# Mutating an antibody Fv against a YdhG-like domain-containing protein

The target was a YdhG-like domain-containing protein, or possibly one domain of it. Its site was mostly helical, with a short stretch of loop, and mixed several acidic side chains with arginine, glutamine and hydrophobic residues.

Target sequence: MAENKTQPTDSSVENFLDAATPARRREDGKALDAIFREVTGADPVMWGSSIVGYGSYRYVSPANPRTRGDWMKTGFSPRKAQLSIYGLKDLPEGAALLPQLGAYTEGAGCVYVKTLDDIDLDVLRRLVAIAWSRGDDPA

Starting antibody: VH: QVQLVQSGAEVKKPGASVKVSCKAFGYTFTSYYMHWVRQAPGQGLEWVGWINPNSGGTNYAQKFQGRVTMTRDTSISTAYMELSRLRSDDTAVYYCARRNSGIEGSIALDYWGQGTMVTVSS VL: DIQMTQSPSSVSASVGDRVTIACRASQSVFRYLNWYQQRPGKAPQLLIYAASRLHSGVPSRFSGSGSGTDFTLTINSLQPEDFATYYCQQDLYPPLTFGGGTKLEIK

Predicted starting complex, target first:
């Protein structure tokens, strides 16, 4: 069985968010942390060097079921040019709601948002709640 | 306590415009979307649209696109809905309603104004 | 647009009765279905959100169930203040759409 390369760490989420650049990314990253804490009721953990993650589940790759490991239920990463947000489209309910979010683009397993001003934060909270509700992938 | 207080009843002729106000109390006005919903006499409820009071962004039901304008004044915690080129089938009670913030998966309309009767008659 | 169909359009019942109201969506709305109560001459009030969650201050005699396309509001042990019109409403996709209402009248 293969594990995900990105793993949870003991690194400080607060220090990571304080160091985000530019200032808009730092403000949005802190706002996202507040939103995610409020919706999940959980404290975040740094996954790898740059992902703020909430919760954990057992991941099994649909394309290659021998590829498995732990992954966050939901989370985000403030990047230089945009925010990456994870878990929002993983469940059918989330995928159905996602088009109501606002201005976004998609990557593999994630959603990209330039600024929180471009999206409906209530829809985001709803998407985070959906992502939080997930269970482990079947063995 | 959350309260939404709307402007008084209006009587208009066809072709005129009406602007209904909704003043918010007891919560941070800019933190919650405001919806508008109407109800013709003896009829059910019909969604008109919403405004984000923080950004001023709006979303209107297609039926009202081009005739409705939603605005707000954040300094007095008041939302507005203006409906133009009125016709007799616009006669209804118009409600403002606050949208829940999405916590626990809810964006339901959790608090409603008392309603404003708009009568359109020749 | 997602069409919401309520049945029955009216029901007569007595204080103490149990009443069930149905709501059907024209396509799946998952659990994103709300119930509102409107007393005569008053604004609607939220009762239930996310199909089954009671809004703050709503008495426990109200309950909601269902998912996908078929939903039910149940009122146990009716009280005099429960005689009103009830609306279901989906909030998955705009336009937000309401059922046609169910009027609950005293027998």
């Amino acid at each position: 069985m293969a594990e995900n390369k990105t793993q949870p760490t003991d690194s400080s989420v607060e220090n990571f968010l304080d160091a985000a650049t530019p200032a808009r990314r730092r403000e949005d990253g802190k706002a996202l942390d507040a939103i995610f804490r409020e919706v999940t009721g959980a404290d975040p953990v740094m996954w790898g060097s740059s992902i703020v993650g909430y919760g954990s589940y057992r991941y099994v790759s649909p394309a290659n079921p021998r590829t498995r490991g732990d992954w966050m239920k939901t989370g985000f990463s403030p990047r230089k040019a945009q925010l990456s947000i994870y878990g929002l489209k993983d469940l059918p309910e989330g995928a159905a709601l996602l088009p109501q979010l606002g201005a976004y683009t998609e990557g593999a397993g994630c959603v990209y948002v330039k600024t929180l001003d471009d999206i409906d934060l209530d829809v985001l909270r709803r998407l985070v709640a959906i992502a939080w509700s997930r269970g482990d992938d079947p063995a | 306590q959350v309260q939404l207080v709307q402007s008084g009843a209006e009587v208009k002729k066809p072709g005129a415009s009406v602007k209904v106000s909704c003043k918010a109390f007891g919560y941070t006005f800019t933190s919650y979307y405001m919806h508008w919903v109407r109800q013709a006499p003896g009829q059910g409820l019909e969604w008109v649209g919403w405004i984000n009071p923080n950004s001023g962004g709006t979303n209107y039901a297609q039926k009202f696109q081009g005739r409705v304008t939603m605005t707000r004044d954040t300094s007095i915690s008041t939302a507005y809905m203006e409906l133009s080129r009125l016709r007799s089938d616009d006669t209804a009670v118009y409600y403002c309603a606050r949208r829940n913030s999405g916590i626990e998966g809810s964006i339901a309309l959790d608090y409603w104004g008392q309603g404003t009767m708009v009568t359109v008659s020749s | 647009d997602i069409q919401m169909t309520q049945s029955p359009s009216s029901v007569s019942a007595s204080v103490g009765d149990r009443v069930t109201i149905a709501c059907r969506a024209s396509q799946s709305v998952f659990r994103y279905l709300n119930w509102y109560q409107q007393r005569p001459g008053k604004a609607p009030q939220l009762l239930i959100y996310a199909a089954s969650r009671l809004h703050s201050g709503v008495p426990s005699r109200f309950s909601g169930s269902g998912s996908g396309t078929d939903f039910t509001l149940t009122i146990n042990s009716l009280q005099p203040e429960d005689f009103a019109t009830y609306y279901c409403q989906q909030d998955l996709y705009p336009p937000l759409t309401f059922g046609g209402g169910t009027k609950l009248e005293i027998k």

Numbering runs sequentially along each chain and follows no antibody scheme. Antibody residues are labelled heavy or light, and the parent means the best design at that point. All structures and effects on binding came from computational prediction, and none was measured.

## 1. Light position 30

The first mutation was F to G at position 30 of the light chain, in CDR-L1, where the ring lay against target P92, E93 and A96. The mutant ranked far lower than the parent and could not be placed reliably on the target. Glycine probably removed useful packing, and may also have loosened the loop.

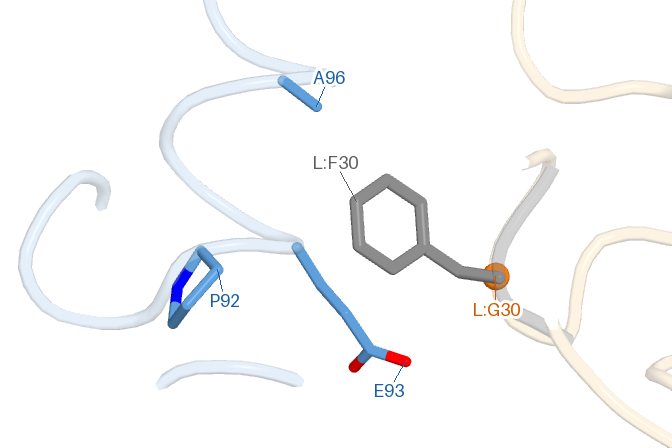
Light F to G at position 30, overlaid on the parent's pose, with the old side chain gray, the new residue orange and target P92, E93 and A96 blue. Throughout, dashed lines are the polar contacts of just the one model drawn; some don't hold up in repeat predictions, and the text doesn't count them.

## 2. Heavy position 107 and light position 94

This mutant combined heavy I to L at position 107, in CDR-H3, with light P to F at position 94, in CDR-L3. The isoleucine had touched target D122 and R126, and the proline target Q100. The pair came out ahead in the prediction and became the parent.

Both new residues kept those partners. Nearby, light D91 and L92 gained backbone hydrogen bonds to target Q100, while some contacts disappeared, including the backbone bond from light D91 to target R126. CDR-L3 may have settled better around the glutamine, but neither mutation could be credited alone.

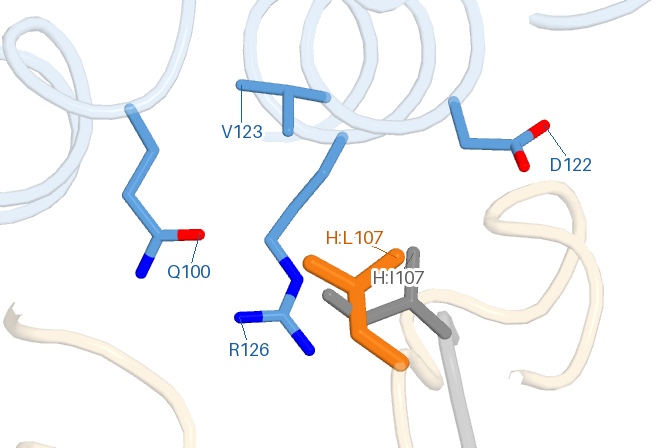
Heavy I to L at position 107, with target Q100, D122, V123 and R126.

## 3. Light positions 30 and 93

The light chain received F to L at position 30 and Y to F at position 93. Light F30 had rested on target P92 and E93, and light Y93 on target A96. Together the mutations were predicted to be severely damaging. No dependable binding pose emerged, and this mutant alone could not divide the blame.

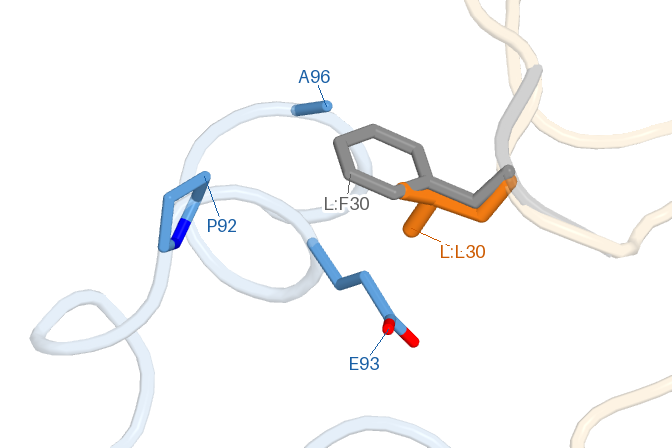
Light F to L at position 30, overlaid on the parent's pose, with target P92, E93 and A96.

## 4. Light position 93

Light Y to F at position 93 was next made alone, removing the hydroxyl from the ring beside target A96. It ranked lower than the parent. Phenylalanine still touched that alanine, and light D91 regained its backbone bond to target R126, so the contacts did not explain the drop.

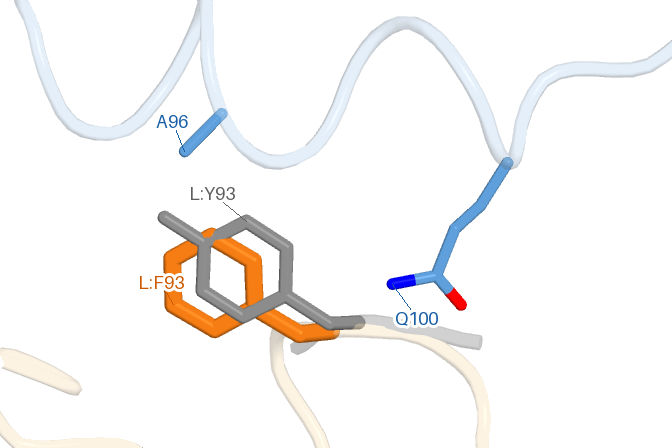
Light Y to F at position 93, with target A96 and Q100.

## 5. Light position 30

Light F to L at position 30 was also made alone, replacing the ring over target P92 and E93. Predicted affinity was much lower.

The pose shifted, with leucine meeting target E93 and I130. New hydrogen bonds formed elsewhere, but light Y32 lost its hydrogen bond and packing with target E93. The flat phenyl ring probably helped seat the antibody in a way that a branched side chain could not.

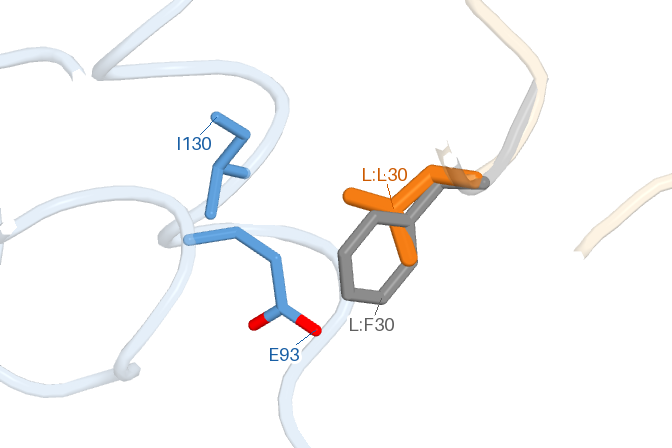
Light F to L at position 30, with the parent overlaid on the new pose beside target E93 and I130.

## 6. Heavy position 99

Heavy R to Y at position 99 replaced a CDR-H3 residue that formed salt bridges with target D120 and D122. The mutant came out far behind in the prediction, with no trustworthy placement on the target. A neutral ring was presumably a poor substitute for a positive charge between two carboxylates.

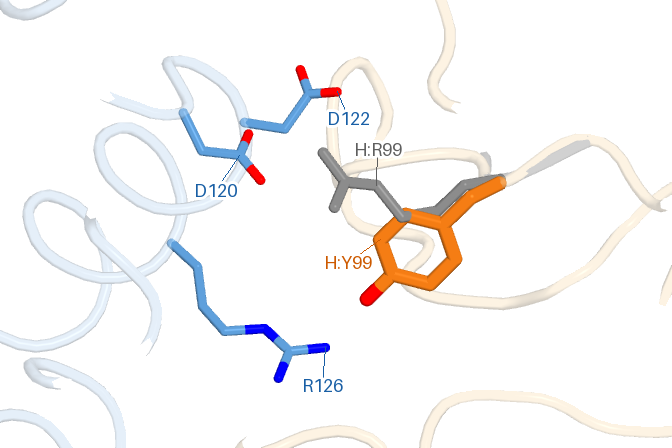
Heavy R to Y at position 99, overlaid on the parent's pose, with target D120, D122 and R126.

## 7. Light positions 32 and 93

Here the light chain carried Y to D at position 32 and Y to L at position 93. Light Y32 had hydrogen-bonded to target E93 and lain against both it and R126, while light Y93 touched target A96. The mutant ranked lower.

Aspartate formed a salt bridge with target R126 but also sat close to the negative E93, and leucine only grazed target A96 and Q100. Repulsion, lost aromatic packing or both may have outweighed the new bridge.

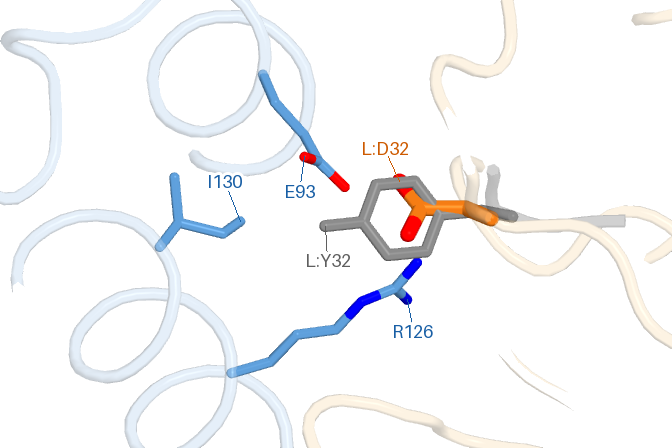
Light Y to D at position 32, with target E93, R126 and I130.

## 8. Heavy position 99

Heavy R to K at position 99 kept the charge of the residue bridging target D120 and D122. It was predicted to be very damaging.

Lysine retained both salt bridges, although light F30 lost touch with target P92. The contacts hardly explained so large a drop. Arginine's broad, flat guanidinium group may have offered hydrogen-bond geometry that a single amine could not match.

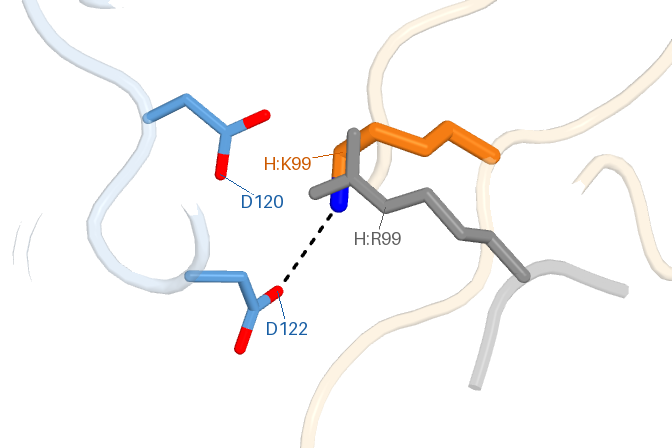
Heavy R to K at position 99, with target D120 and D122.

## 9. Heavy positions 33 and 99

The heavy chain took Y to F at position 33, in CDR-H1, along with R to K at position 99. The tyrosine had leaned on target D120, and the arginine had paired with D120 and D122. This mutant came out behind the parent in the prediction.

Those contacts survived, heavy G102 gained a backbone hydrogen bond to target D122, and heavy L107 reached target V123. The setback was smaller than with lysine alone, suggesting that phenylalanine partly compensated in this setting.

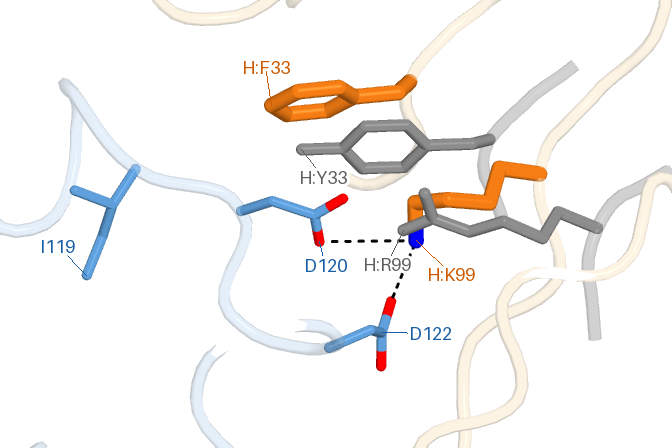
Heavy R to K at position 99 and Y to F at position 33, with target I119, D120 and D122.

## 10. Heavy position 107 and light position 30

Heavy L to Q at position 107 was paired with light F to Y at position 30. The leucine had contacted target D122 and R126, and the phenylalanine target P92 and E93. The mutant ranked far lower, and its pose was uncertain. Both mutations put polar groups where nonpolar side chains had packed, and either could have been responsible.

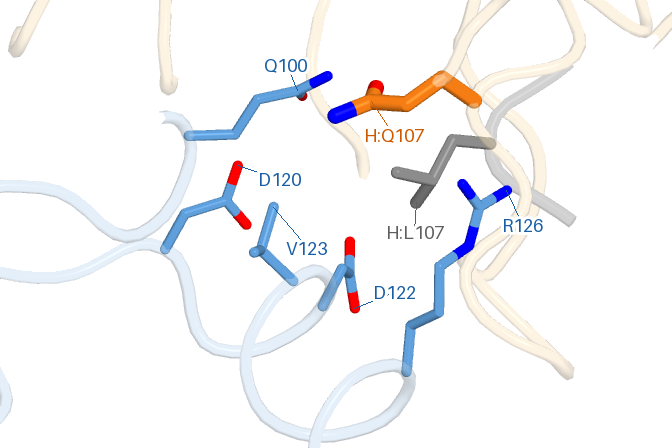
Heavy L to Q at position 107, overlaid on the parent's pose, with target Q100, D120, D122, V123 and R126.

## 11. Light position 31

Light R to Y at position 31 changed a CDR-L1 residue that formed a salt bridge with target E93. Predicted affinity was lower. Tyrosine made only glancing contact with the glutamate, so the lost charge pair or an ill-suited ring may have been the cause.

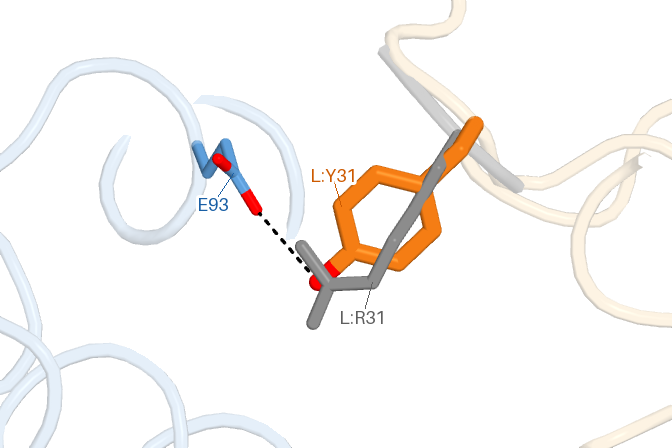
Light R to Y at position 31, with target E93.

## 12. Light positions 31 and 94

The light mutations R to K at position 31 and F to E at position 94 replaced the salt bridge partner of target E93 and the ring against target Q100. They were predicted to be tolerated, ranking about level with the parent, which was kept.

Glutamate still lay against target Q100, while lysine found no consistent target contact. The salt bridge therefore seemed dispensable, unless the two mutations offset each other.

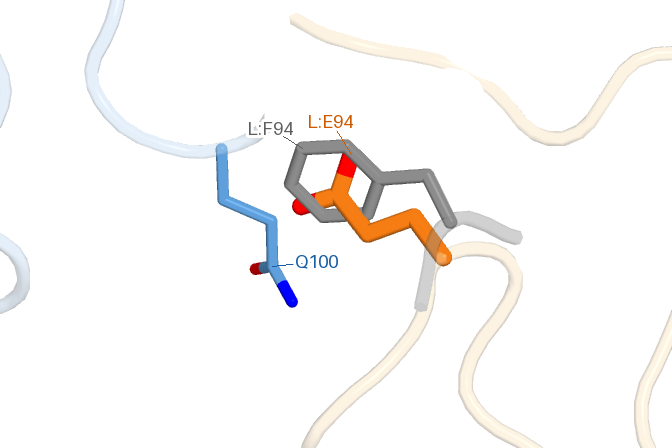
Light F to E at position 94, with target Q100.

## 13. Light position 94

Light F to W at position 94 enlarged the ring resting on target Q100. The mutation was predicted to be advantageous, and this mutant became the parent.

Tryptophan kept that contact. Light D91 switched its backbone hydrogen bond from target Q100 to R126, and light L92 lost contact with target A96. The broader indole plausibly covered the glutamine better, although the tolerated glutamate in mutant 12 suggested that a ring was not essential.

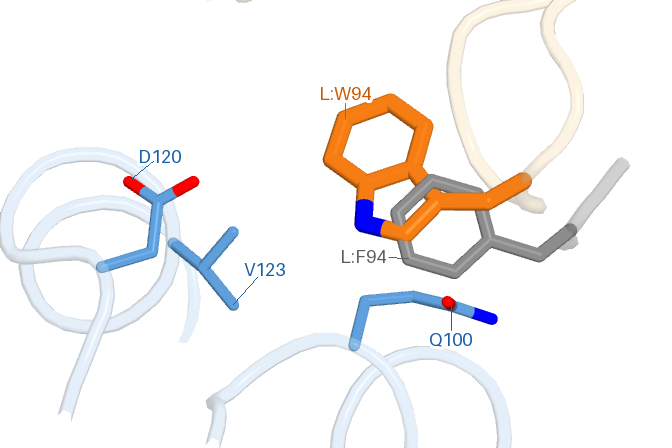
Light F to W at position 94, with target Q100, D120 and V123.

## 14. Light position 93

Light Y to F at position 93 was repeated in the new parent, where the tyrosine only brushed target A96 and Q100. It again ranked lower. Phenylalanine scarcely reached target A96, and such faint contacts offered no clear explanation. The hydroxyl may have mattered to the loop's own shape or solvation.

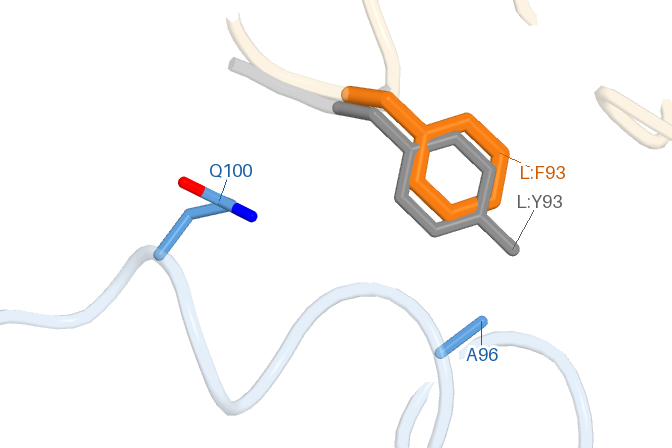
Light Y to F at position 93, beside target A96 and Q100.

## 15. Heavy position 99 and light position 32

Heavy R to I at position 99 came with light Y to K at position 32. The arginine had bridged target D120 and D122, and the tyrosine had engaged target E93 and R126. The mutant fell far behind in the prediction and yielded no convincing pose. Given the earlier heavy R99 replacements, losing arginine was probably enough, leaving the lysine's effect unknown.

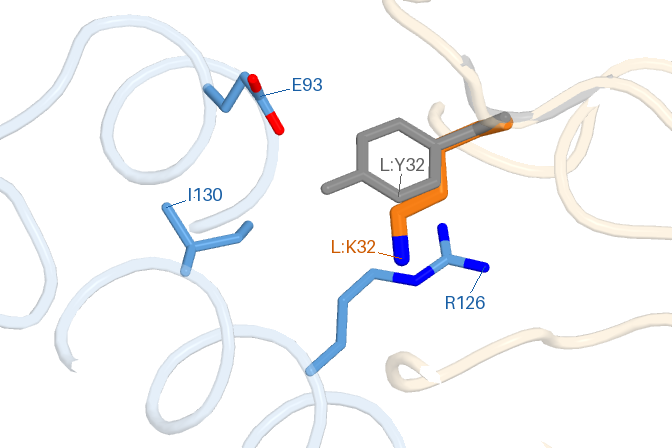
Light Y to K at position 32, overlaid on the parent's pose, with target E93, R126 and I130.

## 16. Heavy position 107

Heavy L to F at position 107 put a ring where leucine met target D122 and R126. Predicted affinity was far lower.

Phenylalanine kept both partners and added target V123, while heavy Y33 gained a hydrogen bond to target D120. These gains did not account for the result, though the rigid ring may have fitted the space awkwardly.

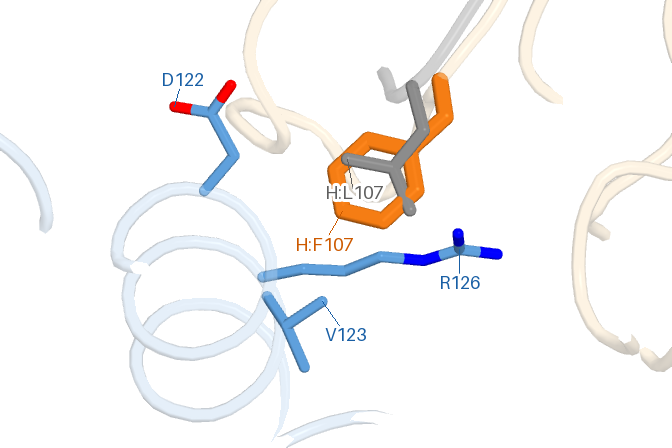
Heavy L to F at position 107, with target D122, V123 and R126.

## 17. Heavy position 103

Heavy I to L at position 103 altered the branching of a CDR-H3 residue touching target E38 and V39. The mutant ranked about the same and was not carried forward. Leucine touched only target E38, and light W94 gained a hydrogen bond to the target Q100 backbone. Exact branching seemed to matter little here.

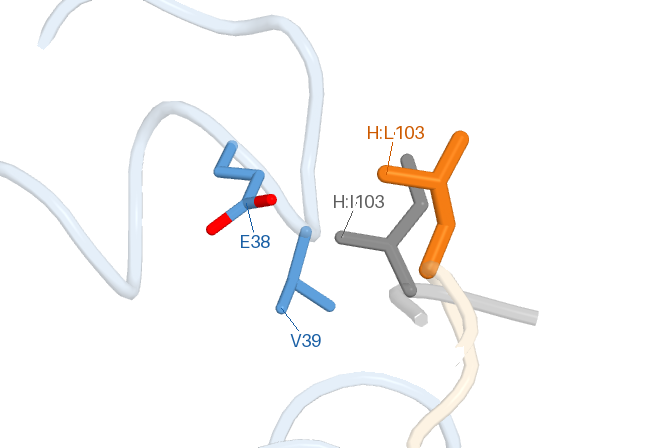
Heavy I to L at position 103, with target E38 and V39.

## The best design and what the predictions favored

Mutant 13 was the best overall, ranking far higher than the start, with a confidently predicted interface. It carried heavy I to L at position 107 and light P to W at position 94.

Final antibody: VH: QVQLVQSGAEVKKPGASVKVSCKAFGYTFTSYYMHWVRQAPGQGLEWVGWINPNSGGTNYAQKFQGRVTMTRDTSISTAYMELSRLRSDDTAVYYCARRNSGIEGSLALDYWGQGTMVTVSS VL: DIQMTQSPSSVSASVGDRVTIACRASQSVFRYLNWYQQRPGKAPQLLIYAASRLHSGVPSRFSGSGSGTDFTLTINSLQPEDFATYYCQQDLYWPLTFGGGTKLEIK

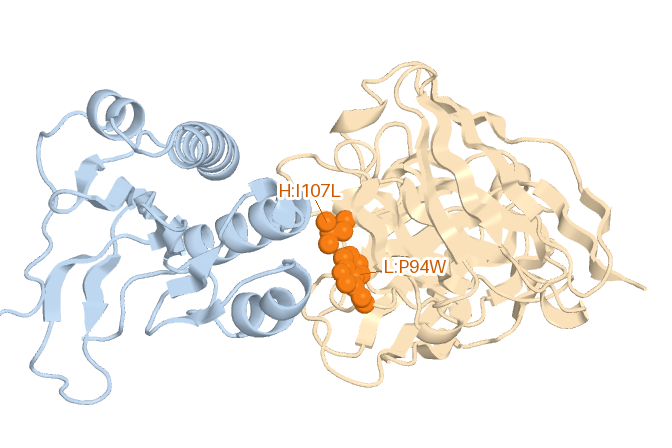
The final complex, with the target pale blue, the antibody pale orange and side chains that differ from the start as orange spheres.

The predictions favored arginine at heavy 99 facing target D120 and D122, and phenylalanine at light 30 over target P92 and E93. Target R126 was surrounded by heavy L107, light Y32, a backbone hydrogen bond from heavy G105 and a salt bridge from light D91. A medium aliphatic side chain suited heavy 107, tryptophan did best at light 94 against target Q100, and tyrosine was preferred at light 93 despite its sparse contacts. Heavy 103 accepted either isoleucine or leucine.

They disfavored every replacement tried at heavy 99, even lysine, as well as removing the ring at light 30, phenylalanine at heavy 107 and tyrosine at light 31. Charged residues at light 32, glutamine at heavy 107 and tyrosine at light 30 also looked risky, though each was tested only alongside another mutation.